Researcher: The target is the ribosome-associated heat shock protein Hsp15 from Sphingomonadales.

Target sequence: MRLDRFLFFIRLLKSRTQAQALLDQGRTRLDGRRVEKVSEPVRVGATITLPLRGAVRVIRVVSLPHRRGPAPEARACYEELGVDDPNGAA

Starting nanobody: QVQLVETGGGLVQPGGSLKLSCAASGSTSGILQMGWYRQAPGKQRELVATMTSRGSTVSEDSVKGRFTISRDNAKNTVYLQMNSLKPEDTAVYYCNAVYRGRGIDYYWGQGTQVTVSS

Backbone model:
Amino acid sequence: MRLDRFLFFIRLLKSRTQAQALLDQGRTRLDGRRVEKVSEPVRVGATITLPLRGAVRVIRVVSLPHRRGPAPEARACYEELGVDDPNGAA
Amino acid sequence: QVQLVETGGGLVQPGGSLKLSCAASGSTSGILQMGWYRQAPGKQRELVATMTSRGSTVSEDSVKGRFTISRDNAKNTVYLQMNSLKPEDTAVYYCNAVYRGRGIDYYWGQGTQVTVSS
């Protein structure tokens, strides 16, 4: 499944265009590797590090959605591993 | 900083077993997840199994039922028990840790070779 579609389907971004724009910034990592293509394949168990709304989020892929469903369905597709504290916690 | 040391690789016959170990040292309190990846010659590195600090595990479909990830919290060590080994499991196996410090860092071990051949 494409990474840009995945980020859209799990409701971390409001559109495919916003997902592509985020990925083009070059600050997203997949399994520790900098993402160079918005079409990067995503698999279950992958770890994604992405900057969103002033924080860096780390998620693990739990399942691959077939659609952009309701928010509870979207939240079931990933597990939050951590969020970087914007108040300067080490 | 986190250092990862892998052990347990080697040559084994089809149907055999190996147990890989990965010991983490350094500032280990920031580890969010540890796991195993593998890379066969000419292929991309692929996930094998991961375990979060809360103990939640995920494994690749091709190894489910044959490989088990476990940990010893007192030693900051994760293990990969590999049973019913097949020639297609031949690869370099890498330990990985996802770490939260000032930002998010990924640490990799040096890799340990697993060869399944008669």
């Amino acid at each position: 499944m494409r990474l840009d579609r995945f980020l859209f389907f799990i409701r971390l971004l409001k559109s495919r265009t916003q997902a592509q724009a985020l990925l083009d910034q070059g600050r997203t990592r997949l399994d520790g590797r900098r993402v160079e293509k918005v079409s990067e394949p995503v698999r279950v168990g992958a770890t994604i590090t992405l900057p969103l709304r002033g924080a860096v989020r780390v998620i693990r892929v739990v399942s691959l959605p077939h659609r952009r469903g309701p928010a509870p369905e979207a939240r079931a597709c990933y597990e939050e591993l951590g969020v970087d504290d914007p108040n300067g916690a080490a | 900083q986190v250092q990862l040391v892998e052990t347990g690789g080697g040559l084994v016959q089809p149907g055999g077993s190996l147990k890989l170990s990965c010991a983490a040292s350094g500032s280990t309190s920031g580890i969010l997840q540890m796991g195993w990846y593998r890379q066969a010659p000419g292929k991309q590195r692929e996930l094998v199994a991961t375990m979060t600090s809360r103990g939640s595990t995920v494994s690749e479909d091709s190894v489910k039922g044959r490989f088990t990830i476990s940990r010893d919290n007192a030693k900051n060590t994760v293990y990969l028990q590999m049973n019913s080994l097949k020639p297609e499991d031949t690869a370099v196996y890498y330990c990985n840790a996802v770490y939260r410090g000032r930002g998010i860092d990924y640490y990799w071990g040096q890799g340990t070779q697993v060869t399944v051949s008669s």

Modeller: Every structure and binding outcome here is computed rather than measured.

Researcher: Numbering each chain sequentially, what's the binding verdict on T57E in the binder's CDR2?

Modeller: No real change is predicted. T57 only grazes the target's R60, so there is probably little to lose. The mutant has no reliable pose, so I can't say whether glutamate reaches that arginine. The starting design remains our reference.

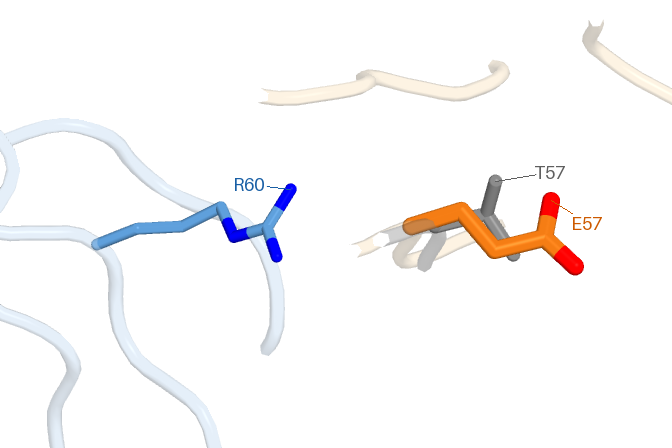
T57E near the target's R60, with the old side chain gray, the new one orange and target residues blue. Each close-up shows one of several predicted models, with close polar atoms joined by dashes; only those that persist from model to model count as bonds in the text.

Researcher: Does G103P in CDR3 compromise binding relative to the reference?

Modeller: Yes, the prediction is weaker. G103 just brushes the target's D84, and the mutant's placement is uncertain. Glycine allows backbone angles that proline forbids, so the loop may need that freedom.

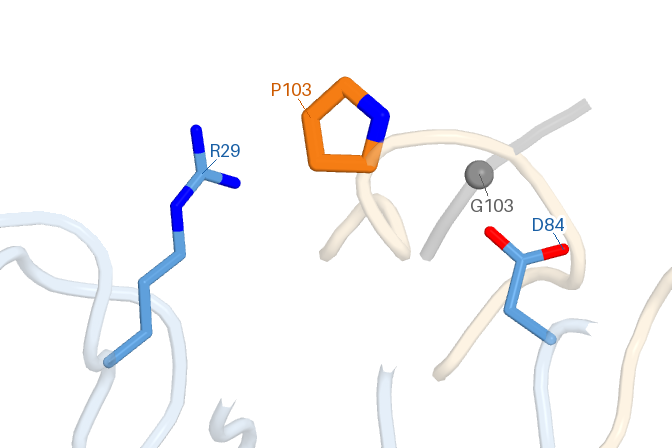
G103P with the target's R29 and D84.

Researcher: Is the Y106Q mutant, also in CDR3, a better binder?

Modeller: No, it's predicted to be poorer. Y106 lies against the target's R29, D31, G32 and T47 and hydrogen-bonds to T49. The mutant has no dependable pose, but glutamine, though able to hydrogen-bond, presumably cannot replace the ring's broad surface.

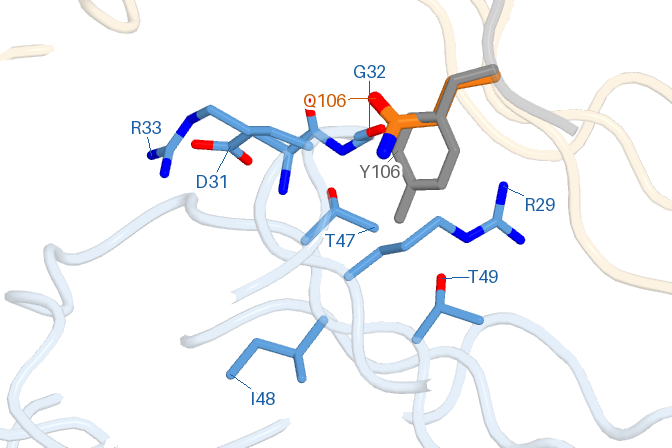
Y106Q laid onto the reference pose, with target residues including R29, D31, G32, T47 and T49.

Researcher: What's the verdict on R100G in CDR3?

Modeller: Unfavorable: weaker predicted binding. R100 hydrogen-bonds to the backbone of the target's V83, next to the acidic D84 and D85. Glycine removes the side chain and its positive charge, either of which could matter, though the mutant's pose is unresolved.

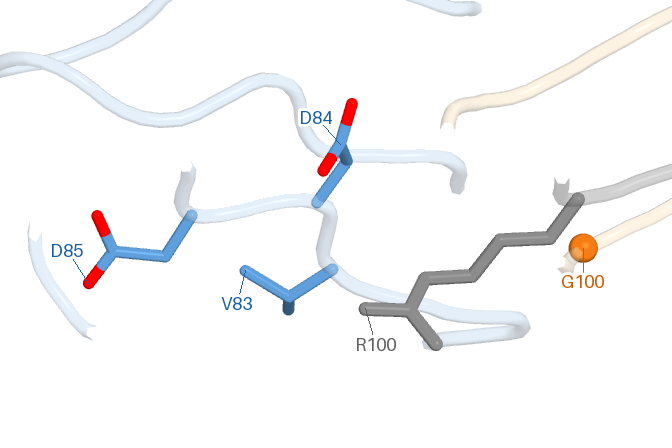
R100G with the target's V83, D84 and D85.

Researcher: Does S56D in CDR2 compromise binding?

Modeller: Yes, according to the prediction. S56 hydrogen-bonds to the target's R60 through both backbone and side chain. Aspartate might seem a natural partner for arginine, but the target's E79 is also near. With no trustworthy mutant pose, I can only suspect that a small, neutral hydroxyl fits better.

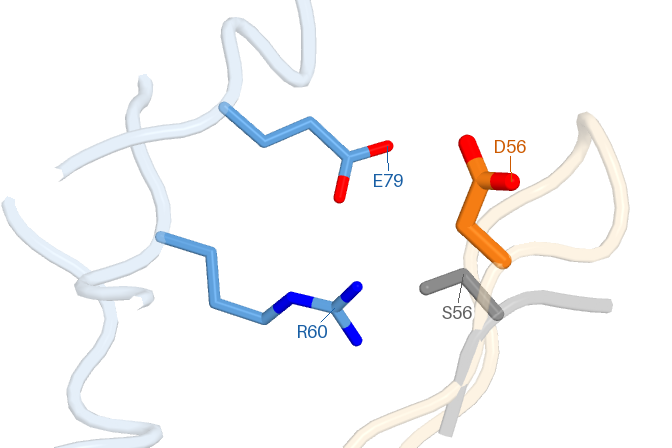
S56D with the target's R60 and E79.

Researcher: Is Y106I a better binder than the reference?

Modeller: No, it's expected to be poorer, and its pose is uncertain. Isoleucine is hydrophobic but has neither the flat ring nor the hydroxyl that bonds to the target's T49. Taken with glutamine, this suggests the site favors tyrosine's combination of the two.

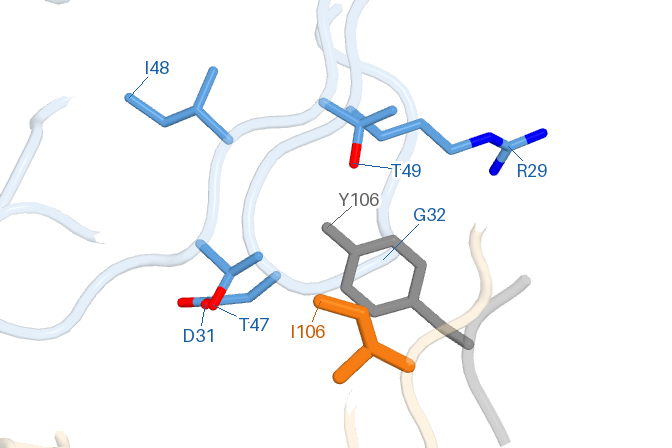
Y106I with target residues including R29, D31, G32, T47 and T49.

Researcher: What's the verdict on V58Y in the binder's CDR2?

Modeller: Favorable: stronger predicted binding. Valine rests against the target's V44, G45 and R60. Tyrosine gives up the R60 packing, keeps the rest and adds a hydrogen bond to the V44 backbone. Its ring and hydroxyl probably suit the exposed backbone there. This mutant becomes the reference.

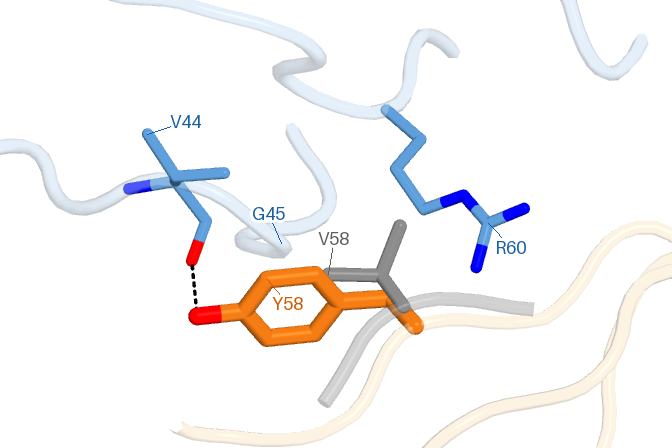
V58Y with the target's V44, G45 and R60.

Researcher: Does R100E compromise binding relative to that reference?

Modeller: Yes, the predicted loss is large. Here R100 bonds to the target's V83 backbone and leans on D84. The mutant can't be placed reliably, but a negative charge beside D84 and D85 would plausibly be repelled, which could make reversing the charge costlier than removing it.

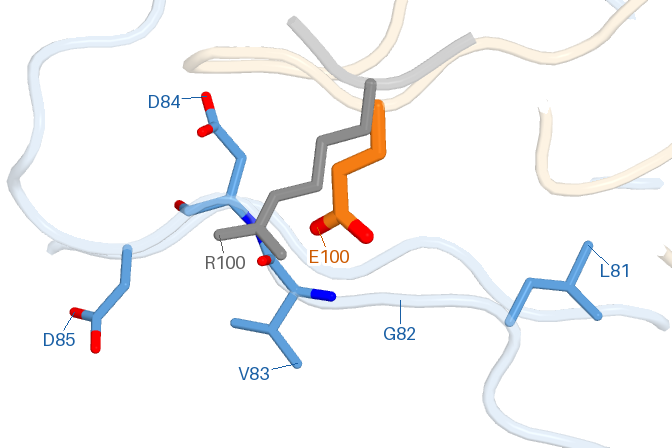
R100E laid onto the reference pose, with the target's L81 through D85.

Researcher: Is V98I in CDR3 a better binder?

Modeller: Yes, it's predicted to be better. Valine hardly reaches the target's T47 and V58, whereas the longer isoleucine settles against T47. The binder's G101 and R102 also gain backbone hydrogen bonds to the target's D85 and A89, respectively, and R102 meets P86. Meanwhile, T47 loses its bond from the binder's Q33 and its packing with Y106. The gain may come from snugger filling, the new loop contacts or both. V98I joins V58Y in the reference.

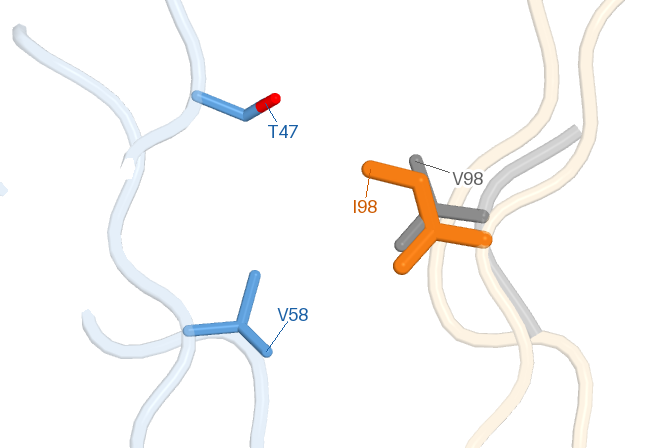
V98I with the target's T47 and V58.

Researcher: What's the verdict on S56Y?

Modeller: Unfavorable: binding is predicted to weaken. In this reference, serine hydrogen-bonds to the target's R60 and E79, while tyrosine only skims them. A new salt bridge from the binder's E60 to the target's R43 evidently doesn't compensate. As with aspartate, serine's compact bonding geometry seems hard to replace.

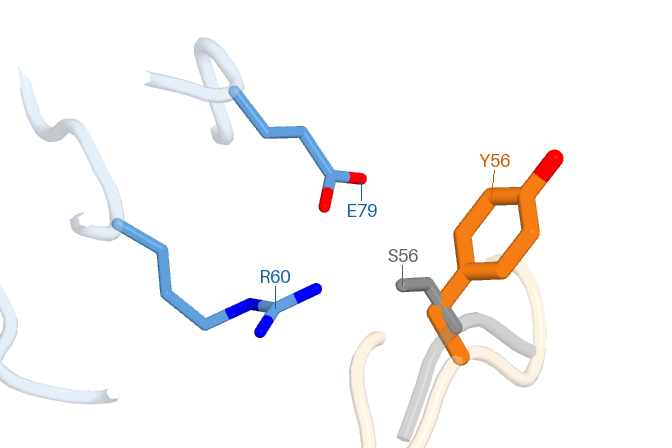
S56Y with the target's R60 and E79.

Researcher: Does Y99H in CDR3 compromise binding?

Modeller: Yes, in the predictions it does. Tyrosine makes only glancing contact with the target's A89, and histidine makes no steady contact. Although the binder's Q33 regains its bond to the target's T47, G101 and R102 lose their hold on D85, P86 and A89. Y99 may therefore help indirectly, by supporting the loop's shape.

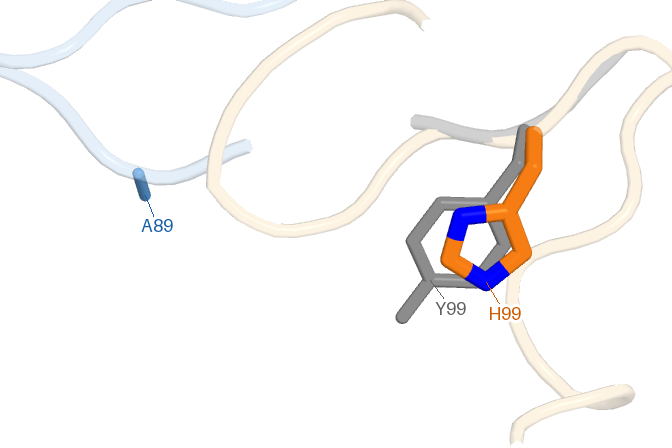
Y99H with the target's A89.

Researcher: Is G101S, in the same loop, a better binder?

Modeller: No, it's predicted to be poorer. Serine keeps glycine's backbone bond to the target's D85, but the binder's R100 loses its bond to V83 while gaining packing on D84, and R102 loses its bond to A89. Even a small side chain may disturb this turn.

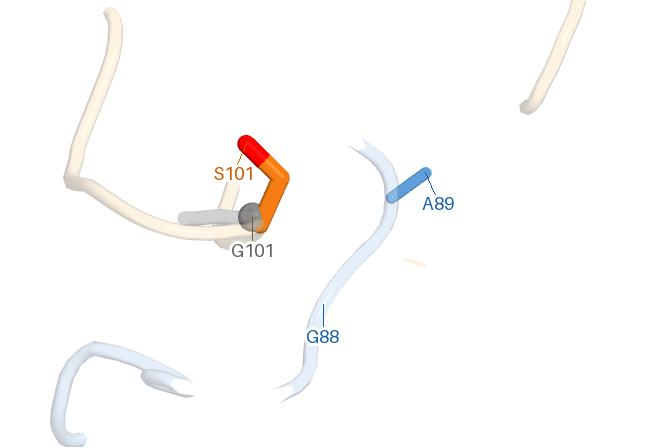
G101S with the target's G88 and A89.

Researcher: What's the verdict on D105P in CDR3?

Modeller: Favorable: stronger binding is predicted. Aspartate and proline both just graze the target's R29, so the effect is probably indirect. The binder's G103 gains backbone hydrogen bonds to the target's R29 and D84, while R100 loses its bond to V83, G101 its bond to D85, and L32 its packing on the target's V58. Proline may hold the loop in a more suitable shape. The reference now includes D105P.

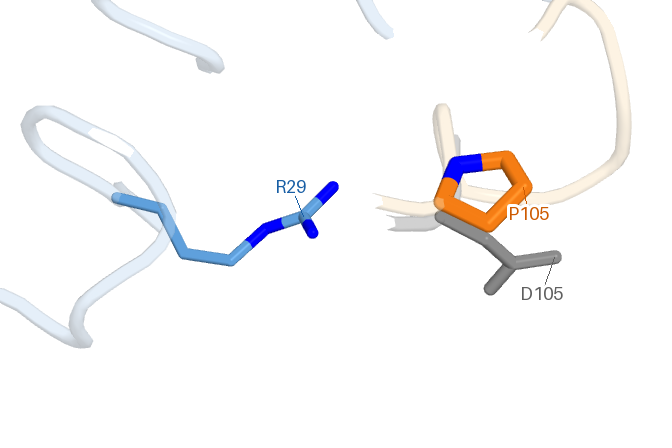
D105P with the target's R29.

Researcher: Does P105N compromise binding?

Modeller: Yes, it's expected to. Asparagine has no lasting target contact. Some earlier contacts return, but the binder's G103 loses its bond to the target's R29, and Y106 loses one to T47. Since neutral asparagine also falls short, proline's advantage probably lies in rigidity more than in removing aspartate's charge.

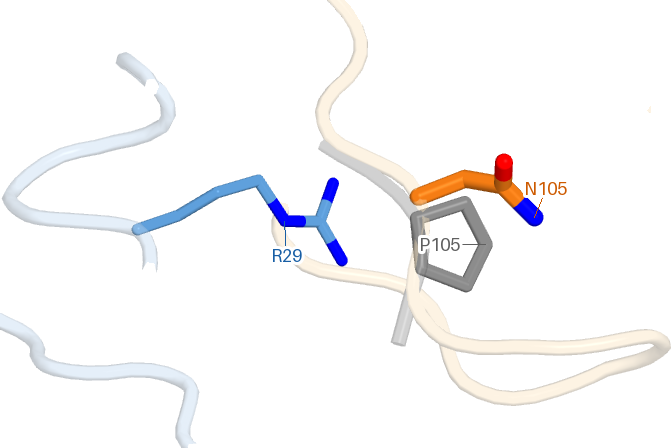
P105N with the target's R29.

Researcher: Is T52E in CDR2 a better binder?

Modeller: No, it's predicted to be far poorer. T52 sits against the target's L81. The mutant gives no convincing pose, but a longer, charged side chain likely fits badly beside that leucine and the acidic E79.

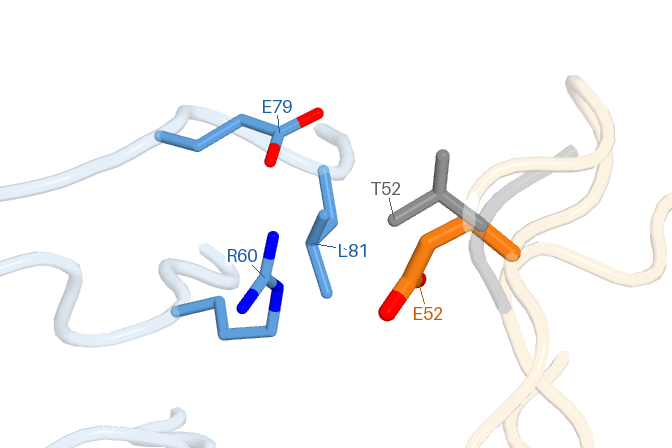
T52E with the target's R60, E79 and L81.

Researcher: What's the verdict on L32W in CDR1?

Modeller: Unfavorable: much weaker predicted binding. Leucine nestles against the target's L81 and G82. Tryptophan also reaches the target's V58 and V83, but the pose shifts, and the binder's G103 and Y106 lose their bonds to D84 and T47, respectively. The bulky ring seems to gain local contact by displacing the rest of the interface.

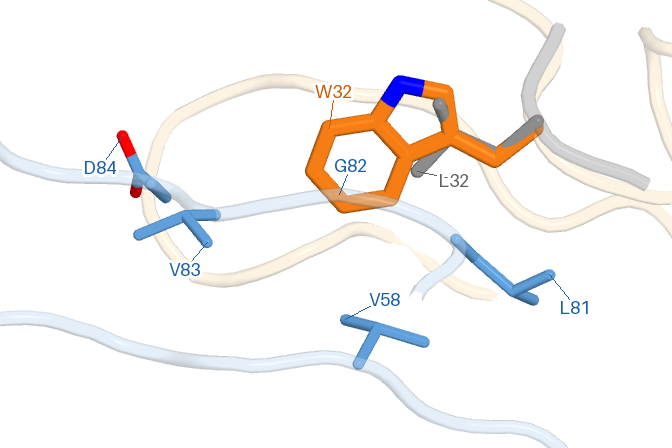
L32W with the target's V58 and L81 through D84.

Researcher: Which design is best overall?

Modeller: The one carrying V58Y, V98I and D105P. It is predicted to bind far better than the start, with a confidently modelled interface.

Final sequence: QVQLVETGGGLVQPGGSLKLSCAASGSTSGILQMGWYRQAPGKQRELVATMTSRGSTYSEDSVKGRFTISRDNAKNTVYLQMNSLKPEDTAVYYCNAIYRGRGIPYYWGQGTQVTVSS

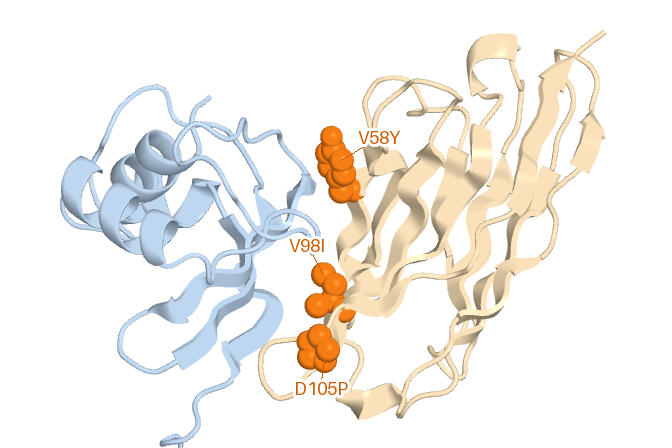
The final complex, with the target pale blue, the binder pale orange and the mutated side chains as orange spheres.

Researcher: What does this target want from a binder?

Modeller: The predictions favor tyrosine at binder position 58, against the target's V44 and G45, and at 106, covering R29, D31 and G32 and bonding to T47 and T49. They favor modest, uncharged side chains around the target's L81, as in the binder's L32 and T52, isoleucine at 98 against T47, and serine at 56 for R60. In CDR3, they favor Y99, R100, glycines at 101 and 103, and proline at 105, probably in part for loop shape.

The binder's I104 spans the target's T49, V56, V58, V83 and D84, while Y37 bonds to D31, T50 to R60 and R54 to E79, though these binder positions remain untested. The predictions argue against acidic residues at binder positions 52, 56 and 100, bulky rings at 32 and 56, and proline at 103.